Tuning a nanobody against a DUF6894 protein

How does a binder grip a surface where greasy side chains lie among acidic ones? Covering hydrophobic groups is favorable, but a charged group cut off from water needs a polar partner. Here a nanobody faces that problem on a DUF6894 domain-containing protein from Tianweitania sediminis.

Target sequence: MPRYFFHIDDGAHLPDHEGHDLPSLKAAQAEALRSAGSILRDADHLIFDLASSWQMAVTDESHRLLFTLRFNADVPSGSIIFRPT

Starting nanobody: QVQLQESGGGLVQAGGSLRLSCAASGSIFHILGLDWDRQAPGKQRELVATISLGGRTDYADSVKGRFTISRDNAKNTVYLQMNSLKPEDTAVYYCNALILRHSRPSQRYWGQGTQVTVSS

Structure prediction before any mutation:
């Protein structure tokens, strides 16, 4: 069963040393989405600090980059009126 | 299973320094955040220092300028450097962390604590 590694990079390199055995790339994409959702929900202030971004880089056992998820939040420096409709 | 283990506590003279360590072991995907709390005898537990996933730190006012939290991501270890220690810093120091495991929701784990005693 292939092993996938889900690394986080946001100015601090946070490697996934354990990895996770999953049956396919589609399963790895699903785990990337699930875990990124947990990070966005549960990691205090990460996405809103310094209008910063972070990414999840998913690799195989040979360190080949398979895909990257990127997340950012932009906080306006002044007043901006948003008109949804 | 995840375990947190504190070390580095002990007895020190006022004005001295200690470095606490919190080592995380077990099935760990990512540490989303880690706090150092302390509890003195007869007092409620209080937050001392926090470090986020991205490395942002914050401190209780009583320790600002004296304590520094840092992390070594390769070792899943977080440190609390405590300088200019005062008798009122005497407490049991606990690390606790919000940890994400593969295919699991995030969960908070606590260490057993390490005693810090500052003599005058």
């Amino acid at each position: 069963m292939p092993r996938y590694f889900f690394h986080i990079d946001d100015g601090a390199h946070l490697p996934d040393h354990e990895g996770h055995d999953l049956p396919s790339l589609k399963a790895a994409q699903a785990e990337a989405l699930r875990s990124a959702g947990s990070i966005l929900r549960d990691a205090d202030h990460l996405i809103f600090d310094l209008a910063s971004s972070w990414q999840m880089a998913v690799t195989d056992e040979s360190h080949r980059l398979l895909f990257t998820l990127r997340f950012n939040a932009d906080v306006p420096s002044g007043s901006i009126i948003f008109r949804p409709t | 299973q995840v375990q947190l283990q504190e070390s580095g506590g002990g007895l020190v003279q006022a004005g001295g320094s200690l470095r606490l360590s919190c080592a995380a072991s077990g099935s760990i995907f990512h540490i989303l955040g880690l706090d150092w709390d302390r509890q003195a005898p007869g007092k409620q537990r209080e937050l001392v220092a926090t470090i986020s996933l991205g490395g942002r730190t914050d401190y209780a006012d009583s320790v600002k300028g004296r304590f520094t939290i840092s992390r070594d991501n390769a070792k899943n270890t977080v440190y609390l450097q405590m300088n200019s220690l005062k008798p009122e810093d005497t407490a049991v120091y606990y690390c606790n962390a919000l940890i994400l495991r593969h295919s699991r929701p995030s969960q908070r784990y606590w260490g057993q604590g390490t005693q810090v005693t500052v003599s005058s």

All structures and outcomes are computed rather than measured, with each effect resting on a model's assessment of the predicted interface. Numbering runs sequentially along each chain, without an antibody scheme. Mutations are always in the nanobody, whose binding loops are CDR1, CDR2 and CDR3, and each variant is built on and compared with the best design so far.

1. Problem: What do His102Pro and Ser103Phe do in CDR3? Solution: Predicted binding is weaker. His102 lay against target Phe6, Gly19 and His20 and hydrogen-bonded to Asp16, while Ser103 bonded to target His20. Neither new side chain can make those bonds, a possible cause, though the variant has no reliable pose to inspect.

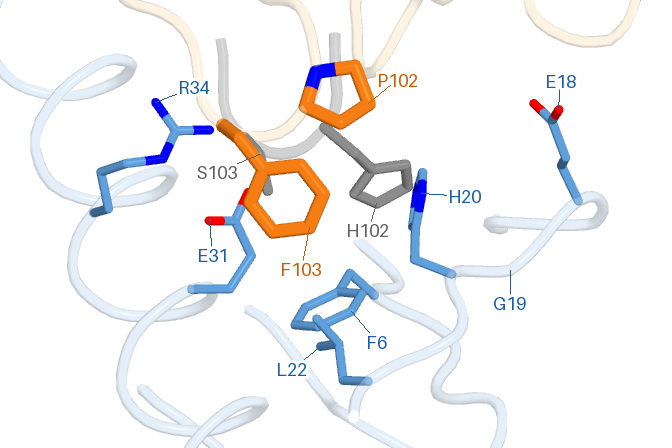
His102Pro and Ser103Phe near target Phe6, His20 and Glu31, with old side chains gray, new ones orange and target residues blue. Only one of the repeated predictions is pictured each time, with dashes for its possible hydrogen bonds; the text follows the consensus of the predictions, so the two can differ.

2. Problem: How does Ser52Arg fare in CDR2? Solution: It is predicted to be harmless, with no clear gain, and is not kept. Serine only grazed target Asp44, whereas arginine forms a salt bridge with it, and nanobody Arg71 gains another with target Asp10. Perhaps these pairs merely repay the cost of shedding water.

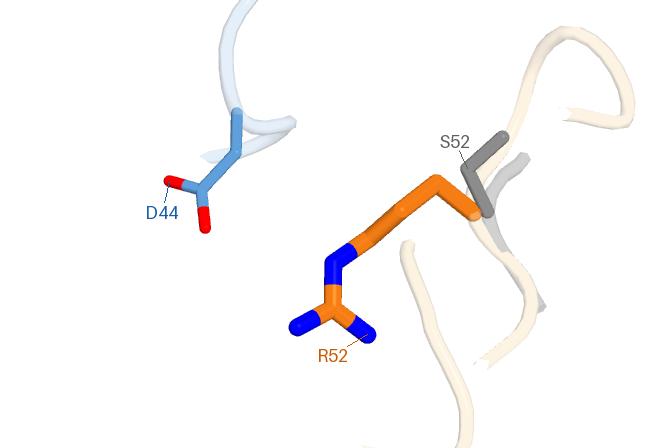
Ser52Arg beside target Asp44.

3. Problem: What follows from Ile28Thr in CDR1 with Arg56Ser in CDR2? Solution: The variant is predicted to bind far worse. Ile28 hardly reached target Glu18, but Arg56 formed a salt bridge with target Asp49. Losing that charge is the likelier cause, although the mutations are not separated and the model cannot place the nanobody with confidence.

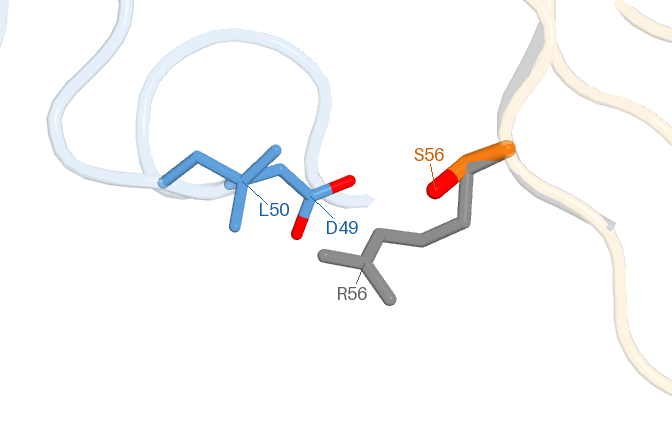
Arg56Ser, laid onto the earlier design's pose, near target Asp49 and Leu50.

4. Problem: What about Phe29Trp in CDR1 with Leu100Lys in CDR3? Solution: The pair is predicted to be harmful. Phe29 rested on target Phe6, Asp16 and Ser35, and Leu100 on Ser35, Ser38 and Ile39 of a target helix. No dependable pose emerges, so crowding by the larger ring and burial of lysine's charge are only guesses.

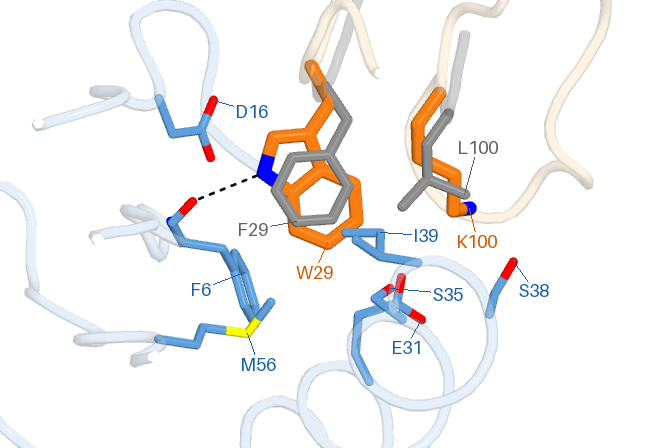
Phe29Trp and Leu100Lys near target Phe6, Ser35 and Ile39.

5. Problem: How do Leu100Val and His102Leu affect CDR3? Solution: Predicted binding weakens. The shorter valine gives up leucine's helix packing and just brushes target Arg34 and Ser38. Leu102 moves to target Glu31, abandoning histidine's contacts, including the bond to Asp16. CDR1 also loses hydrogen bonds, and fresh contacts elsewhere apparently do not compensate.

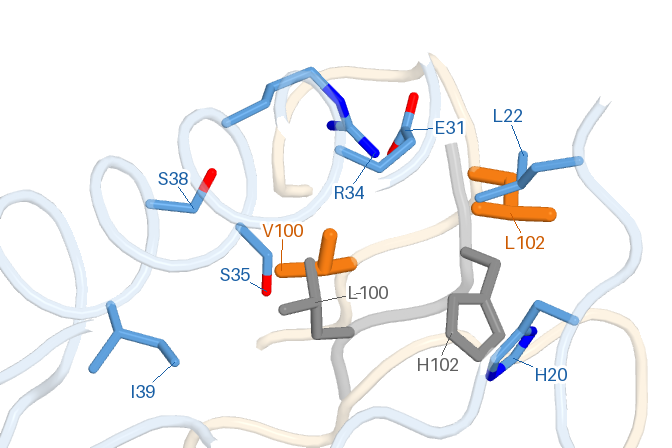
Leu100Val and His102Leu near target His20, Glu31 and Ser38.

6. Problem: What does His30Leu do in CDR1? Solution: Predicted binding is far stronger, and this becomes the best design so far. Histidine hydrogen-bonded to the backbone of target Phe6 and touched Ile8 and Leu14. Leucine gives up the bond and nestles against target Ile8 and Ile39, while nanobody Phe29 trades target Ser35 for Ile8. A nonpolar side chain probably suits this greasy patch between strand and helix better than a polar ring.

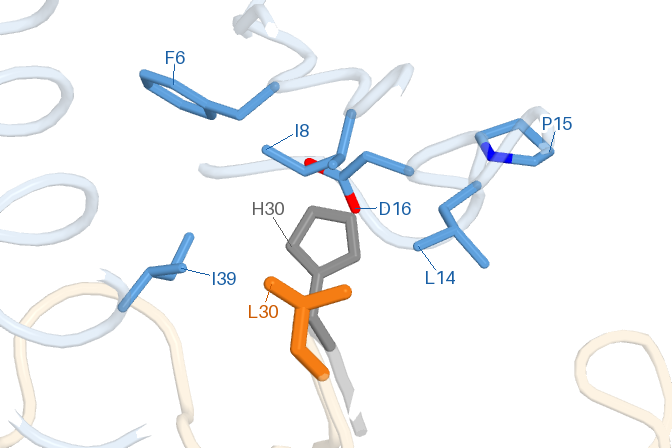
His30Leu among target Phe6, Ile8, Leu14 and Ile39.

7. Problem: What happens with Leu100Ile in CDR3? Solution: It is predicted to be severely damaging. Leucine sat against target Ser35 and Ser38, and with isoleucine the pose becomes uncertain. The side chains are isomers, so shape is the suspect: isoleucine, like valine, branches next to the backbone and may fit the helix poorly.

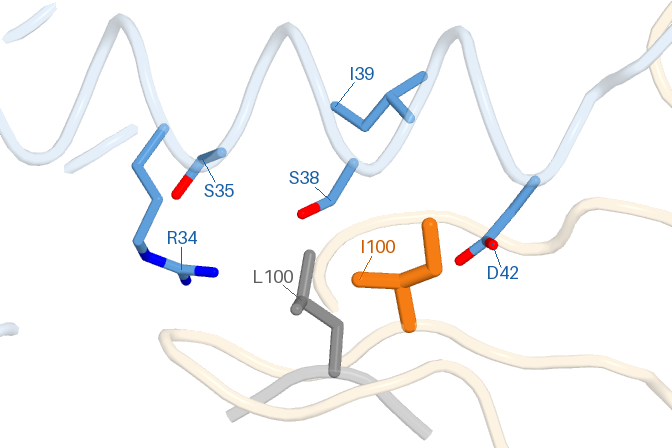
Leu100Ile near target Ser35, Ser38 and Ile39.

8. Problem: How does CDR1 respond to Ser27Tyr with Phe29Leu? Solution: This variant is predicted to bind worse. Tyr27 exchanges serine's hydrogen bond to target Glu18 for one to His20 and leans on both. Leu29 keeps target Phe6 and Asp16 but loses Ile8. The missing aromatic ring may outweigh the added packing, though either mutation could be responsible.

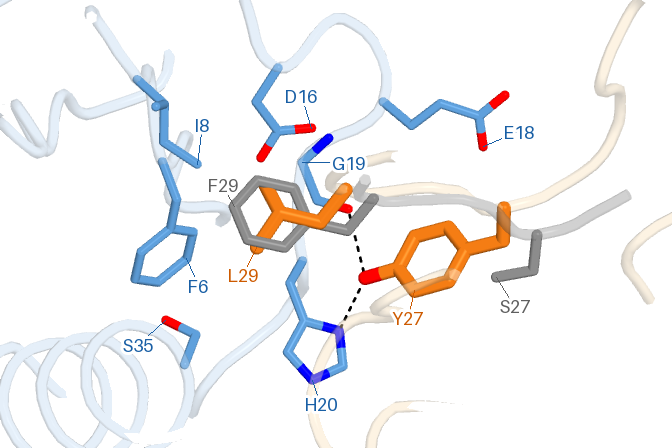
Ser27Tyr and Phe29Leu near target Phe6, Ile8, Glu18 and His20.

9. Problem: What comes of Gly54Asp in CDR2 with Leu98Phe in CDR3? Solution: Predicted binding is much weaker. Gly54 skimmed target Asp10, and Leu98 lay against target Asp42. The new aspartate could repel Asp10, or the phenylalanine could be too bulky, but without a trustworthy pose neither idea can be checked.

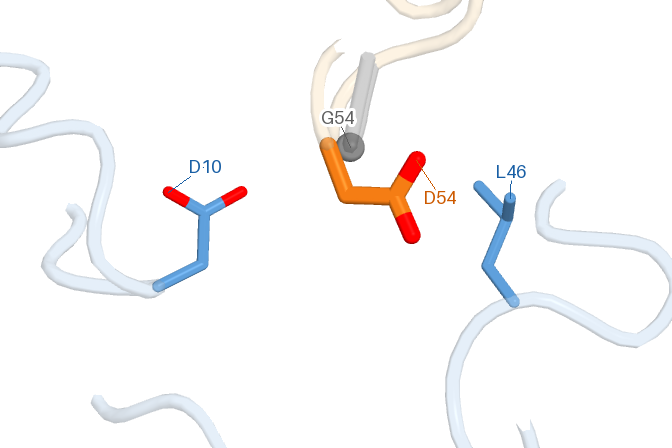
Gly54Asp near target Asp10 and Leu46.

10. Problem: What is the effect of Phe29Tyr in CDR1 with Ser103Gly in CDR3? Solution: The pair is predicted to be helpful and is carried forward. Tyr29 loses target Ile8 but still covers Phe6 and Asp16, and it hydrogen-bonds to the Phe6 backbone, as His30 once did. Gly103 drops serine's contact with target His20 yet keeps the backbone bond to Glu31. Tyrosine's hydroxyl is a plausible source of the gain, though glycine's flexibility may contribute.

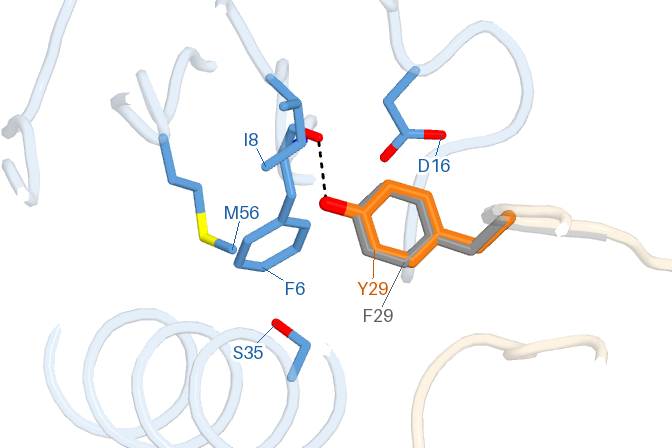
Phe29Tyr near target Phe6, Ile8 and Asp16.

11. Problem: What do Leu53Met and Gly55Arg bring to CDR2? Solution: The variant is predicted to bind better and becomes the best design so far. Leu53 touched target Leu14 and Ala43; flexible methionine keeps Ala43 and reaches Ile39, which Leu30 also contacts. Arg55 only grazes target Ala12, where glycine had no stable contact. Better packing or added positive charge near an acidic surface could explain the gain.

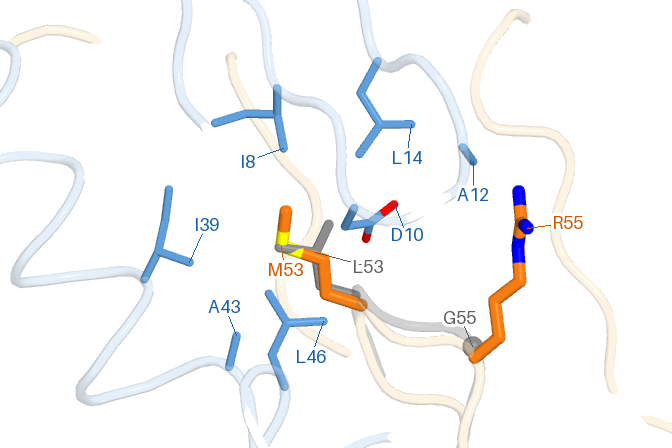
Leu53Met and Gly55Arg near target Ala12, Leu14, Ile39 and Ala43.

12. Problem: How do Arg56Thr in CDR2 and His102Ile in CDR3 fare? Solution: They are predicted to be harmful together. Arg56 now pairs with both target Asp44 and Asp49, whereas threonine offers just a hydrogen bond to Asp49. Ile102 packs against target Phe6, His20 and Glu31 but cannot bond to Asp16, and nanobody Ser27 releases target Glu18. Poorer partnering of these acids is a likely cause.

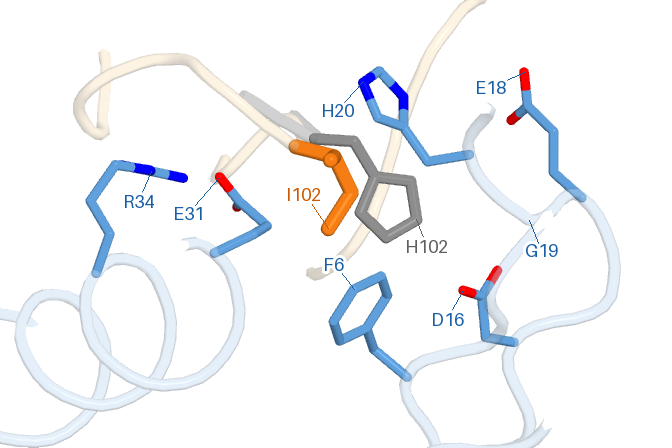
His102Ile near target Phe6, Asp16, His20 and Glu31.

13. Problem: What if the same positions take Arg56Leu and His102Arg? Solution: Predicted binding is far weaker. Leu56 loses the salt bridges and finds no lasting contact. Arg102 forms its own with target Asp16 and Glu18, but leaves Phe6, while nanobody Ser27 loses target Glu18 and Tyr29 loses target Asp16. The arginine may be displacing its neighbors from their partners.

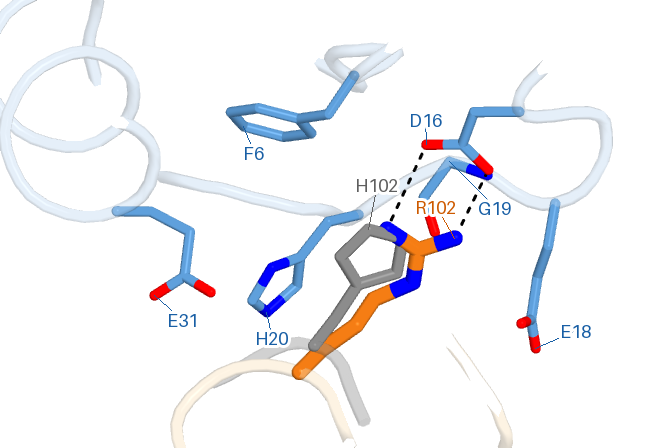
His102Arg near target Asp16, Glu18, Gly19 and His20.

14. Problem: What results from Pro105Leu with Ser106Glu in CDR3? Solution: The pair is predicted to be highly damaging. Leu105 packs against target Glu31 and Arg34, where proline made only glancing contact with Arg34. Glu106 replaces serine's bond to target Asp42 with one to Ser38 and salt bridges to Arg34 and Arg41. Nanobody Leu30 and His102 lose some packing, but the contacts hardly explain so large a drop. Proline may have been holding the loop in shape.

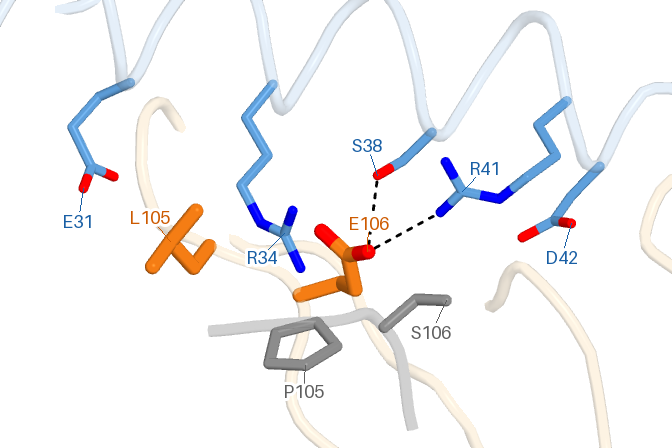
Pro105Leu and Ser106Glu near target Glu31, Arg34, Arg41 and Asp42.

15. Problem: What does Ser52Tyr do in CDR2? Solution: The variant is predicted to bind worse. Serine's light touch on target Asp44 gives way to equally faint ones on Ala43 and His45. These contacts do not account for the loss, and size alone is unlikely to, since arginine was tolerated in an earlier design.

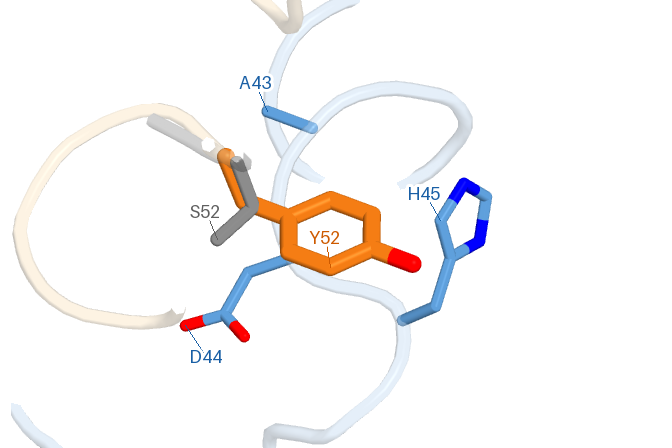
Ser52Tyr near target Ala43, Asp44 and His45.

16. Problem: How do Tyr29Trp in CDR1 and Arg55His in CDR2 fare? Solution: Predicted binding is weaker. Tryptophan keeps tyrosine's contacts and adds target Ile8, Ser35 and Met56, while nanobody Leu100 loses target Ser35. His55, like arginine, scarcely meets the target. The larger ring may crowd Leu100, or the reduced positive charge may matter.

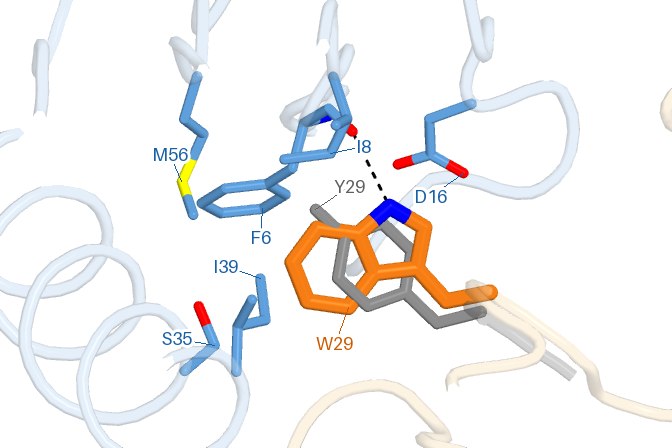
Tyr29Trp near target Phe6, Ile8, Ser35 and Met56.

The best design overall is variant 11, which carries Phe29Tyr, His30Leu, Leu53Met, Gly55Arg and Ser103Gly. It has a confidently modelled interface and is predicted to bind far better than the starting nanobody.

Final nanobody: QVQLQESGGGLVQAGGSLRLSCAASGSIYLILGLDWDRQAPGKQRELVATISMGRRTDYADSVKGRFTISRDNAKNTVYLQMNSLKPEDTAVYYCNALILRHGRPSQRYWGQGTQVTVSS

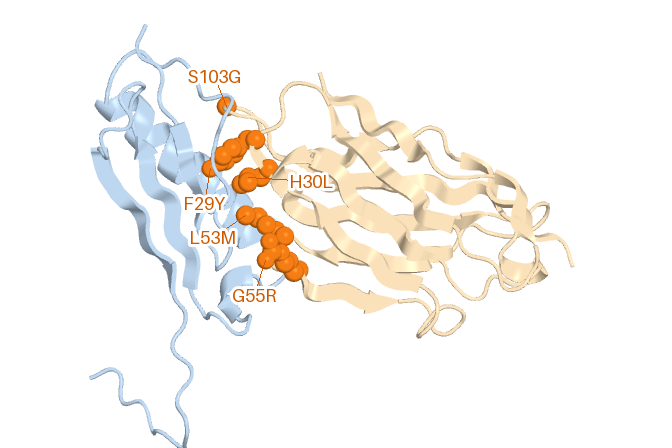
The final complex, with the target pale blue, the nanobody pale orange and side chains that differ from the start as orange spheres.

What does this target want from a binder? The predictions favor nonpolar cover for target Ile8 and Ile39, most clearly from Leu30, with Met53 alongside. They favor Leu100 against the target helix at Ser35 and Ser38, and Tyr29 combining ring packing with a hydrogen bond to the backbone of target Phe6.

Around this core, they favor polar partners for the target's acids: nanobody Arg56 for Asp44 and Asp49, His102 for Asp16, Ser27 for Glu18 and Ser106 for Asp42. Backbone bonds from nanobody positions 103 and 104 also hold target Glu31 and Arg34. Much of this rests on paired mutations, so individual contributions remain uncertain.

The predictions disfavor isoleucine at nanobody position 100 and tyrosine at 52, along with every variant that replaced Arg56 or His102 or put tryptophan at 29. Extra salt bridges or broader packing do not by themselves improve predicted binding, especially when existing contacts are lost in exchange.